# Designing a nanobody against a Bacteroides G domain-containing protein

Our target is a G domain-containing protein from Bacteroides, possibly just one domain of it.

Target: MKQTRIICLKGRHNCGKTTTLNYLIDLLEVRINGGTMPTPHKGDRRKVFIYKGLIIGISTYGDTENILTQNCKFFEDNACDIAFSACLTRGKTCAVLDHFAANNPGSTVTSVKKIIETNANMRSQKNLNQATDLLNMI

Starting nanobody (each chain is numbered sequentially): DVQLVESGGGVVQPGGSLRLSCVASGYTSSIVVYGWYRQAPGKEREKVAHIKSDGRTYYADSAKGRFTISRDESKNTVYLQMNSLRPEDTAAYYCRALSERDQEWYWGQGTLVTVSS

Every structure and binding effect we discuss is a computed prediction, with no laboratory measurement behind it.

## Leu98→Phe

We begin in the nanobody's CDR3 with Leu98→Phe, which ranks worse than the start. Leucine rests against the target's Ile50 and Ile55. With phenylalanine the complex cannot be modelled reliably, so we can only suspect that the ring is too bulky. We keep the starting sequence as our working design.

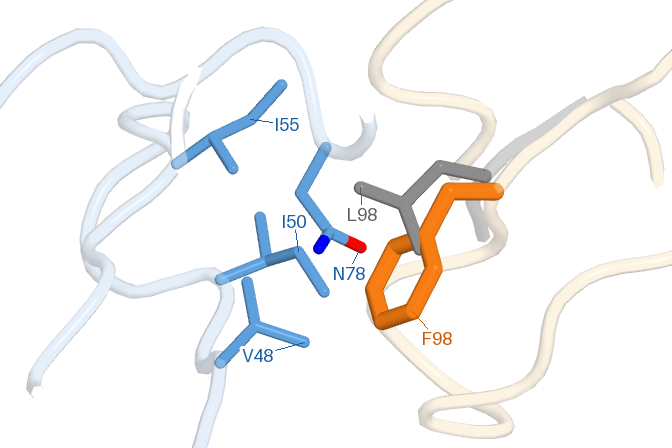
Leu98→Phe overlaid on the earlier pose near target Ile50 and Ile55, with the old side chain gray, the new one orange and target residues blue. These views use one predicted model apiece and draw its polar contacts as dashes; some don't hold up in repeat predictions, and the text doesn't count them.

## Tyr58→Lys

In CDR2, Tyr58→Lys is predicted to improve binding greatly. Tyrosine lies against target Glu76 and hydrogen-bonds to it. Lysine forms a salt bridge with that glutamate and adds a hydrogen bond to target Asn104. Pairing opposite charges probably outweighs the lost packing, including that of nanobody Lys47 against target Asp77. This becomes the working design.

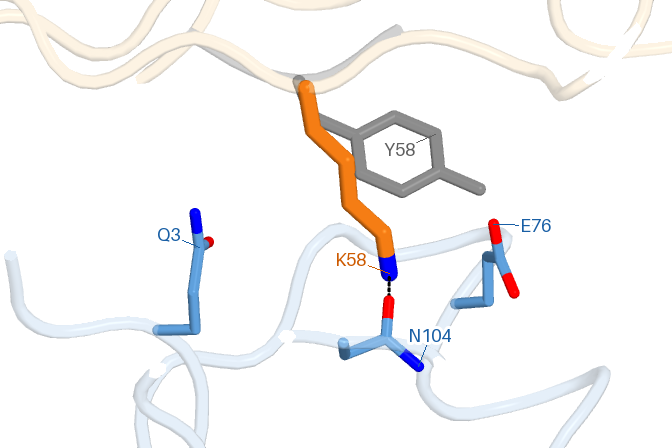
Tyr58→Lys with target Gln3, Glu76 and Asn104.

## Thr28→Ile + Val33→Leu + Thr57→Ile + Trp105→Tyr

With these substitutions across the three CDRs, the modelled interface improves. Positions 28 and 57 have little or no contact with the target, before or after. Leu33 meets target Ile55 as valine did, while Tyr105 only grazes target Asn78, giving up tryptophan's hydrogen bond and packing.

Elsewhere, nanobody Glu100 gains contact with target Tyr51, but nanobody Tyr37 and Arg96 lose their hydrogen bonds to the target's Asp77 backbone. These contacts don't explain the gain, and no single substitution can take credit. We carry all four forward.

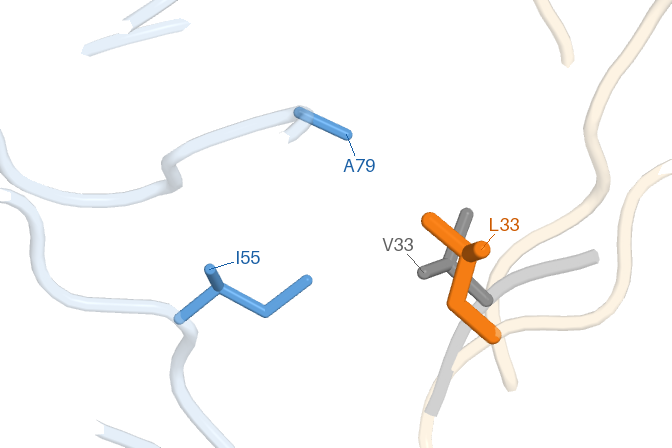
Val33→Leu with target Ile55 and Ala79.

## Leu98→Glu

Back in CDR3, Leu98→Glu ranks far worse than the working design. No dependable pose emerges, but leucine's neighbours suggest a reason: the target's Ile50 and Ile55 offer a carboxylate nothing to make up for the water it would shed. Leucine stays.

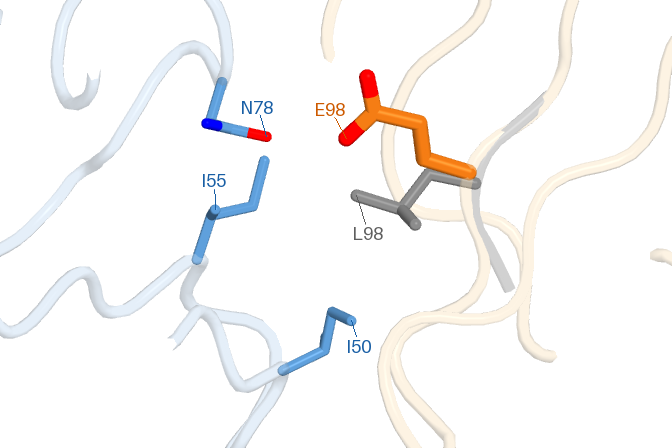
Leu98→Glu overlaid on the earlier pose, with target Ile50, Ile55 and Asn78.

## Arg56→Tyr

The modelled interface deteriorates sharply with Arg56→Tyr in CDR2. Arginine touches target Met1, hydrogen-bonds to the backbone of target Lys2 and Gln3, and forms a salt bridge with target Asp81. Tyrosine only packs against that Met1 and Lys2. Nanobody Leu33 now reaches target Ala79, but packing apparently cannot replace the polar bonds, and we keep arginine.

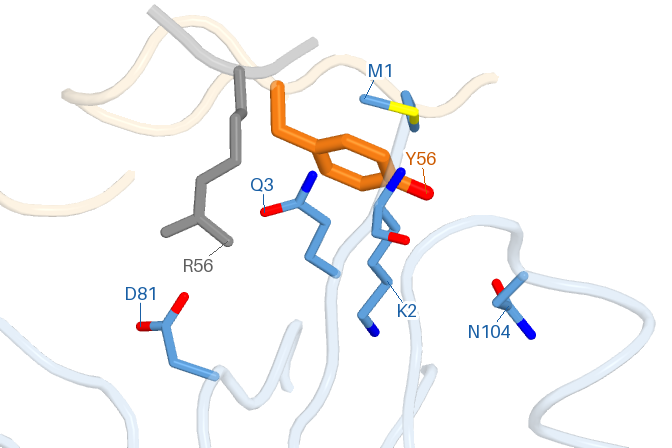
Arg56→Tyr with target Met1, Lys2, Gln3 and Asp81.

## Gln103→Phe

Gln103→Phe, in CDR3, is predicted to impair binding severely. Glutamine lies against the target's Ile32 and Ile50 while hydrogen-bonding to the backbone of the latter. The variant's placement is uncertain, but a phenyl ring cannot supply a side-chain hydrogen bond and may also crowd the site. We set it aside.

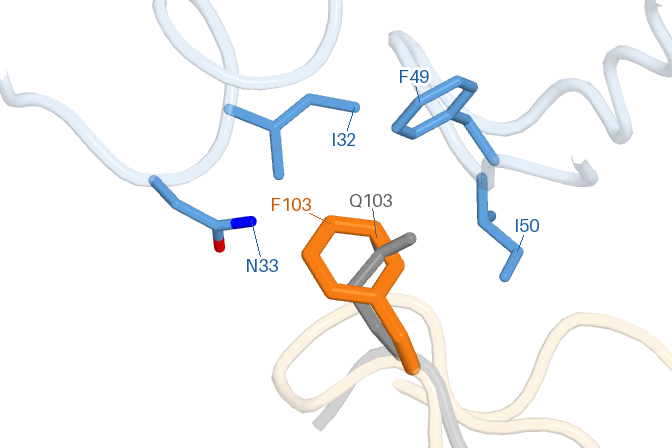
Gln103→Phe overlaid on the earlier pose, with target Ile32, Asn33, Phe49 and Ile50.

## Lys52→Thr

The design with Lys52→Thr in CDR2 ranks far worse. Lysine packs against target Ala79, hydrogen-bonds to its backbone and pairs with target Asp81. We get no trustworthy pose with threonine, which is presumably ill-suited to this job because it is short and uncharged. Lysine remains.

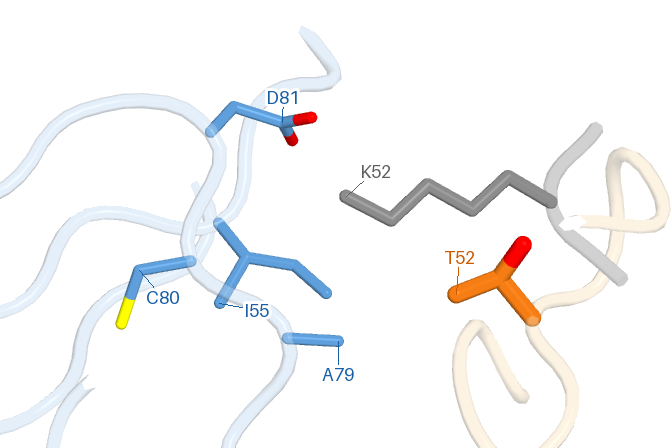
Lys52→Thr with target Ala79, Cys80 and Asp81.

## His50→Ile + Arg56→Ser + Lys58→Arg + Leu98→Ile

Together, these CDR2 and CDR3 substitutions are predicted to impair binding badly, and the docking becomes unreliable. Nanobody His50 only brushes target Ala79 to begin with, position 58 keeps its charge, and position 98 stays hydrophobic. Losing the Arg56 salt bridge to target Asp81 is therefore a plausible cause, though we cannot separate the effects. We adopt none.

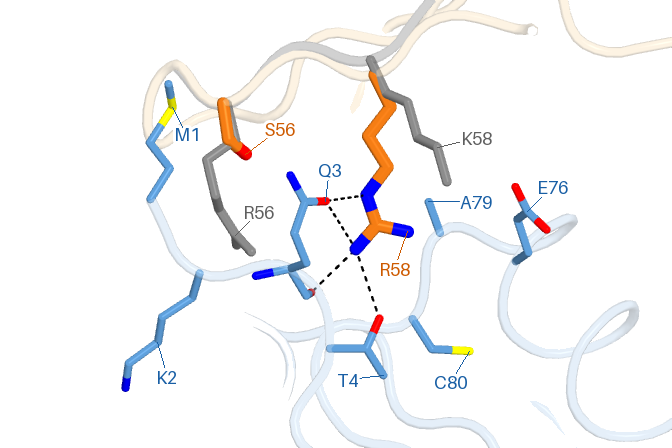
Lys58→Arg and Arg56→Ser with target Met1, Lys2, Gln3 and Glu76.

## Arg56→Met + Lys58→Gln + Glu100→Leu + Gln103→Val

This combination ranks far below the working design and has no credible pose. In CDR2, it removes the charges that pair with target Asp81 and Glu76. In CDR3, it puts hydrocarbon side chains where polar residues hydrogen-bond to the target backbone at Ile50, Lys52 and Gly53. Any of these could contribute, and we discard the set.

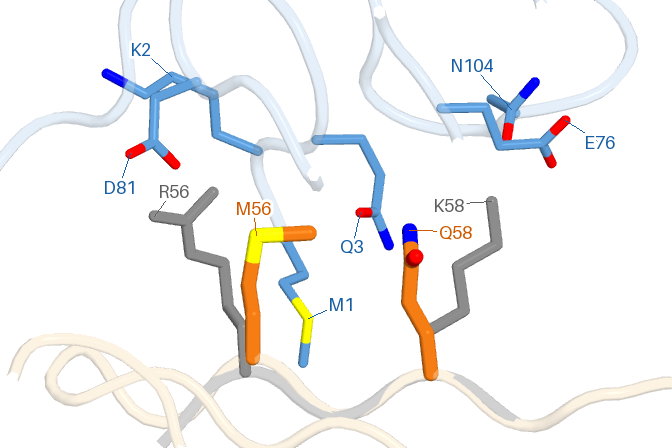
Lys58→Gln and Arg56→Met overlaid on the earlier pose, with target Glu76, Asp81 and Asn104.

## His50→Trp + Arg56→Asp + Ile57→Arg + Glu100→Asp

Here the modelled interface deteriorates markedly. Nanobody Trp50 packs more fully against target Ala79 than histidine did, and position 57 still has no lasting contact. Asp56 merely touches target Lys2, losing arginine's backbone bonds and salt bridge. Asp100 still meets target Ile50 but loses target Tyr51 and the backbone bonds to target Lys52 and Gly53.

Nanobody Val32 also loses packing, while Leu33 and Tyr105 gain contacts. Charge reversal at 56 and shorter reach at 100 are likely suspects, though neither is isolated. The working design stands.

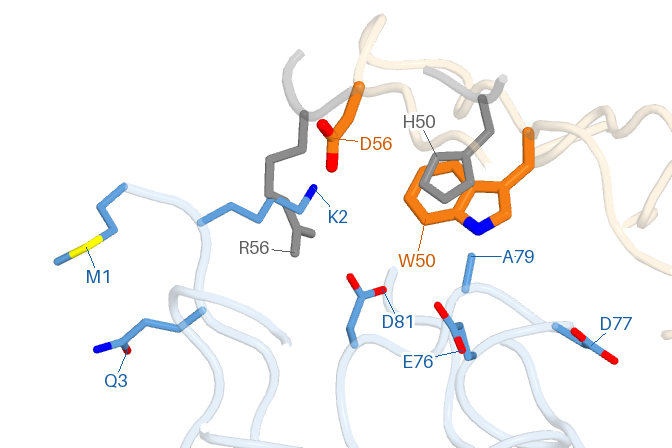
Arg56→Asp and His50→Trp with target Lys2, Ala79 and Asp81.

## Glu100→Met

On its own, Glu100→Met in CDR3 ranks much worse. Methionine keeps contact with target Ile50 but loses target Tyr51 and the hydrogen bonds to the target's Lys52 and Gly53 backbone. Nanobody Val32 also parts from that glycine, and gains at nanobody Leu33, Arg96 and Tyr105 do not compensate. Taken with the aspartate variant, this suggests the site needs both length and a polar tip. We retain glutamate.

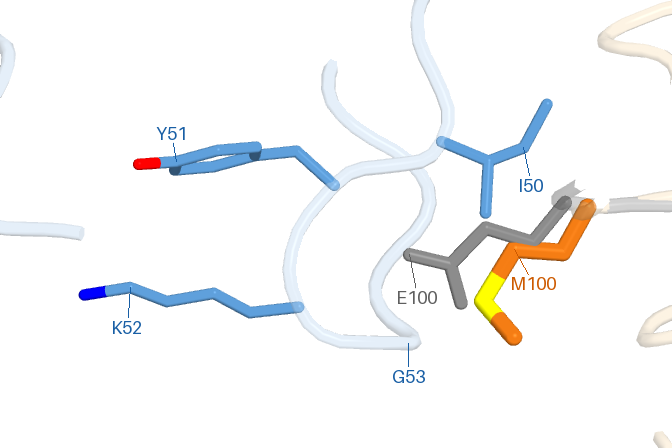
Glu100→Met with target Ile50, Tyr51, Lys52 and Gly53.

## Leu98→Ala

Leu98→Ala in CDR3 is predicted to improve binding. Alanine hardly reaches target Ile50 and Ile55, where leucine packed, yet other contacts appear. Nanobody Leu33 meets target Ala79, framework Tyr37 regains its bond to the target's Asp77 backbone, and framework Lys47 forms a salt bridge with target Glu76.

A smaller residue may let the whole nanobody settle more closely, which would fit the poorer results with phenylalanine and glutamate. Alanine joins the working design.

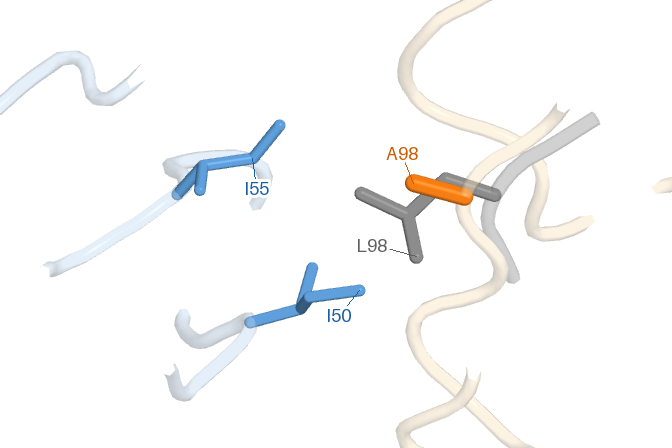
Leu98→Ala with target Ile50 and Ile55.

## Val32→Ser + Leu33→Met + Arg56→Ser + Arg96→Tyr

With this set, the design ranks far worse and cannot be placed with confidence. In CDR1, Val32 and Leu33 had covered the target's Ile50, Gly53, Ile55 and Ala79, a nonpolar surface that probably suits serine poorly. The set also removes Arg56, the partner of target Asp81, and CDR3's Arg96, which hydrogen-bonds to target Asn78 and the Asp77 backbone. We cannot apportion the loss, and keep none of them.

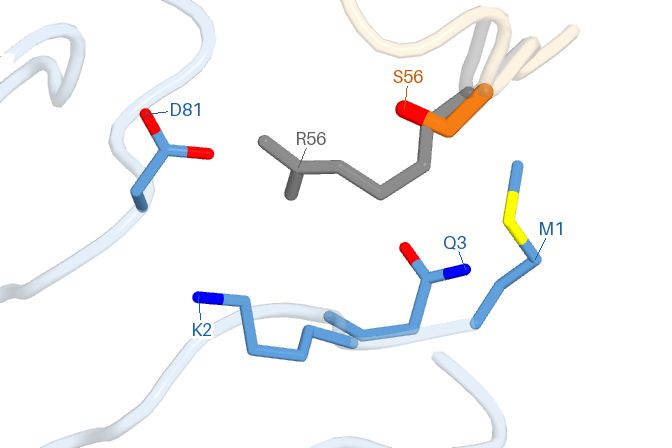
Arg56→Ser overlaid on the earlier pose, with target Met1, Lys2, Gln3 and Asp81.

## Lys52→Leu

A large deterioration of the modelled interface follows Lys52→Leu in CDR2. Leucine makes no persistent target contact, giving up lysine's hold on target Ala79 and Asp81. Nanobody His50 picks up target Lys2, but nanobody Lys47 loses its salt bridge to target Glu76. As with threonine, the missing reach and positive charge are the likely explanation. Lysine stays.

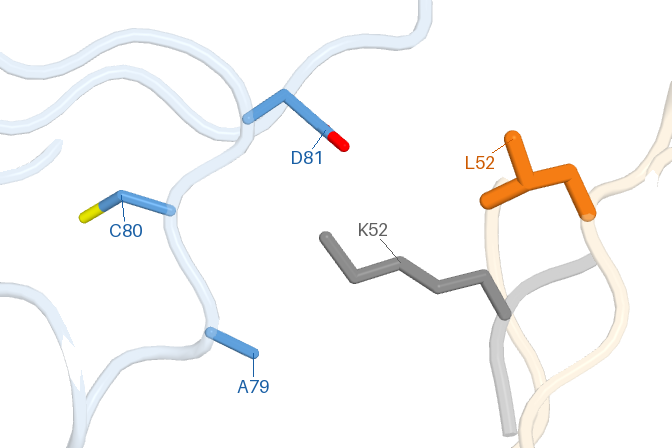
Lys52→Leu with target Ala79, Cys80 and Asp81.

## Val32→Met + Leu33→Tyr + Lys52→Phe + Gln103→Ile

These substitutions are predicted to impair binding heavily, and the pose is left unresolved. Larger CDR1 residues may crowd target Ile55. Phenylalanine cannot form lysine's salt bridge to target Asp81, nor can isoleucine's side chain hydrogen-bond to the target's Ile50 backbone. Their individual effects are unknown, and the working design is unchanged.

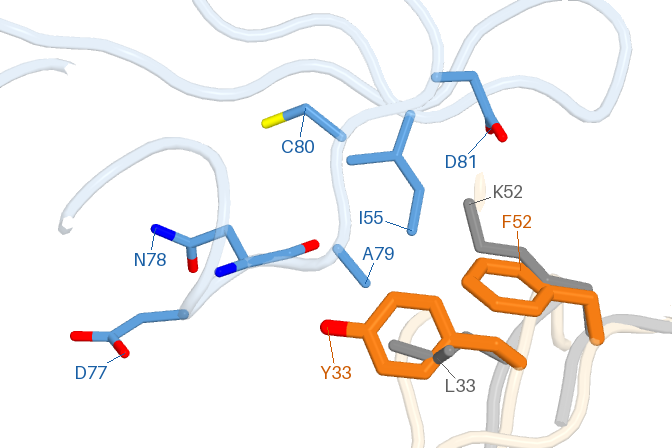
Leu33→Tyr and Lys52→Phe overlaid on the earlier pose, with target Ile55, Ala79 and Asp81.

## The resulting nanobody

Our best design carries Thr28→Ile + Val33→Leu + Thr57→Ile + Tyr58→Lys + Leu98→Ala + Trp105→Tyr. It ranks far better than the start, and its interface is predicted with confidence.

Final sequence: DVQLVESGGGVVQPGGSLRLSCVASGYISSIVLYGWYRQAPGKEREKVAHIKSDGRIKYADSAKGRFTISRDESKNTVYLQMNSLRPEDTAAYYCRAASERDQEYYWGQGTLVTVSS

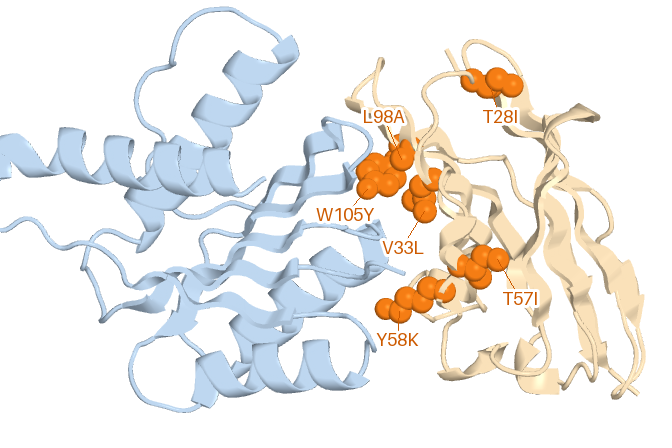
The whole final complex, with the target pale blue, the nanobody pale orange and side chains that differ from the start as orange spheres.

## What the target wants from a binder

The predictions favor long, positively charged side chains facing the target's acidic residues. Nanobody Lys52 and Arg56 pair with target Asp81, and Lys58 with target Glu76. In the final model, framework Lys47 also engages that glutamate, while framework Glu44 pairs with target Lys73.

They also favor polar residues that reach the target backbone: nanobody Glu100 and Gln103 along target Ile50 to Gly53, with Tyr37, Arg96 and Tyr105 at target Asp77 and Asn78. Around target Ile50 and Ile55, the best design uses modest aliphatic residues, Val32 and Leu33, and a small alanine at nanobody position 98.

What the predictions disfavor is bulk or negative charge at 98, loss of the positive charge at 52 or 56, and hydrophobic replacements for the hydrogen-bonding residues at 100 and 103.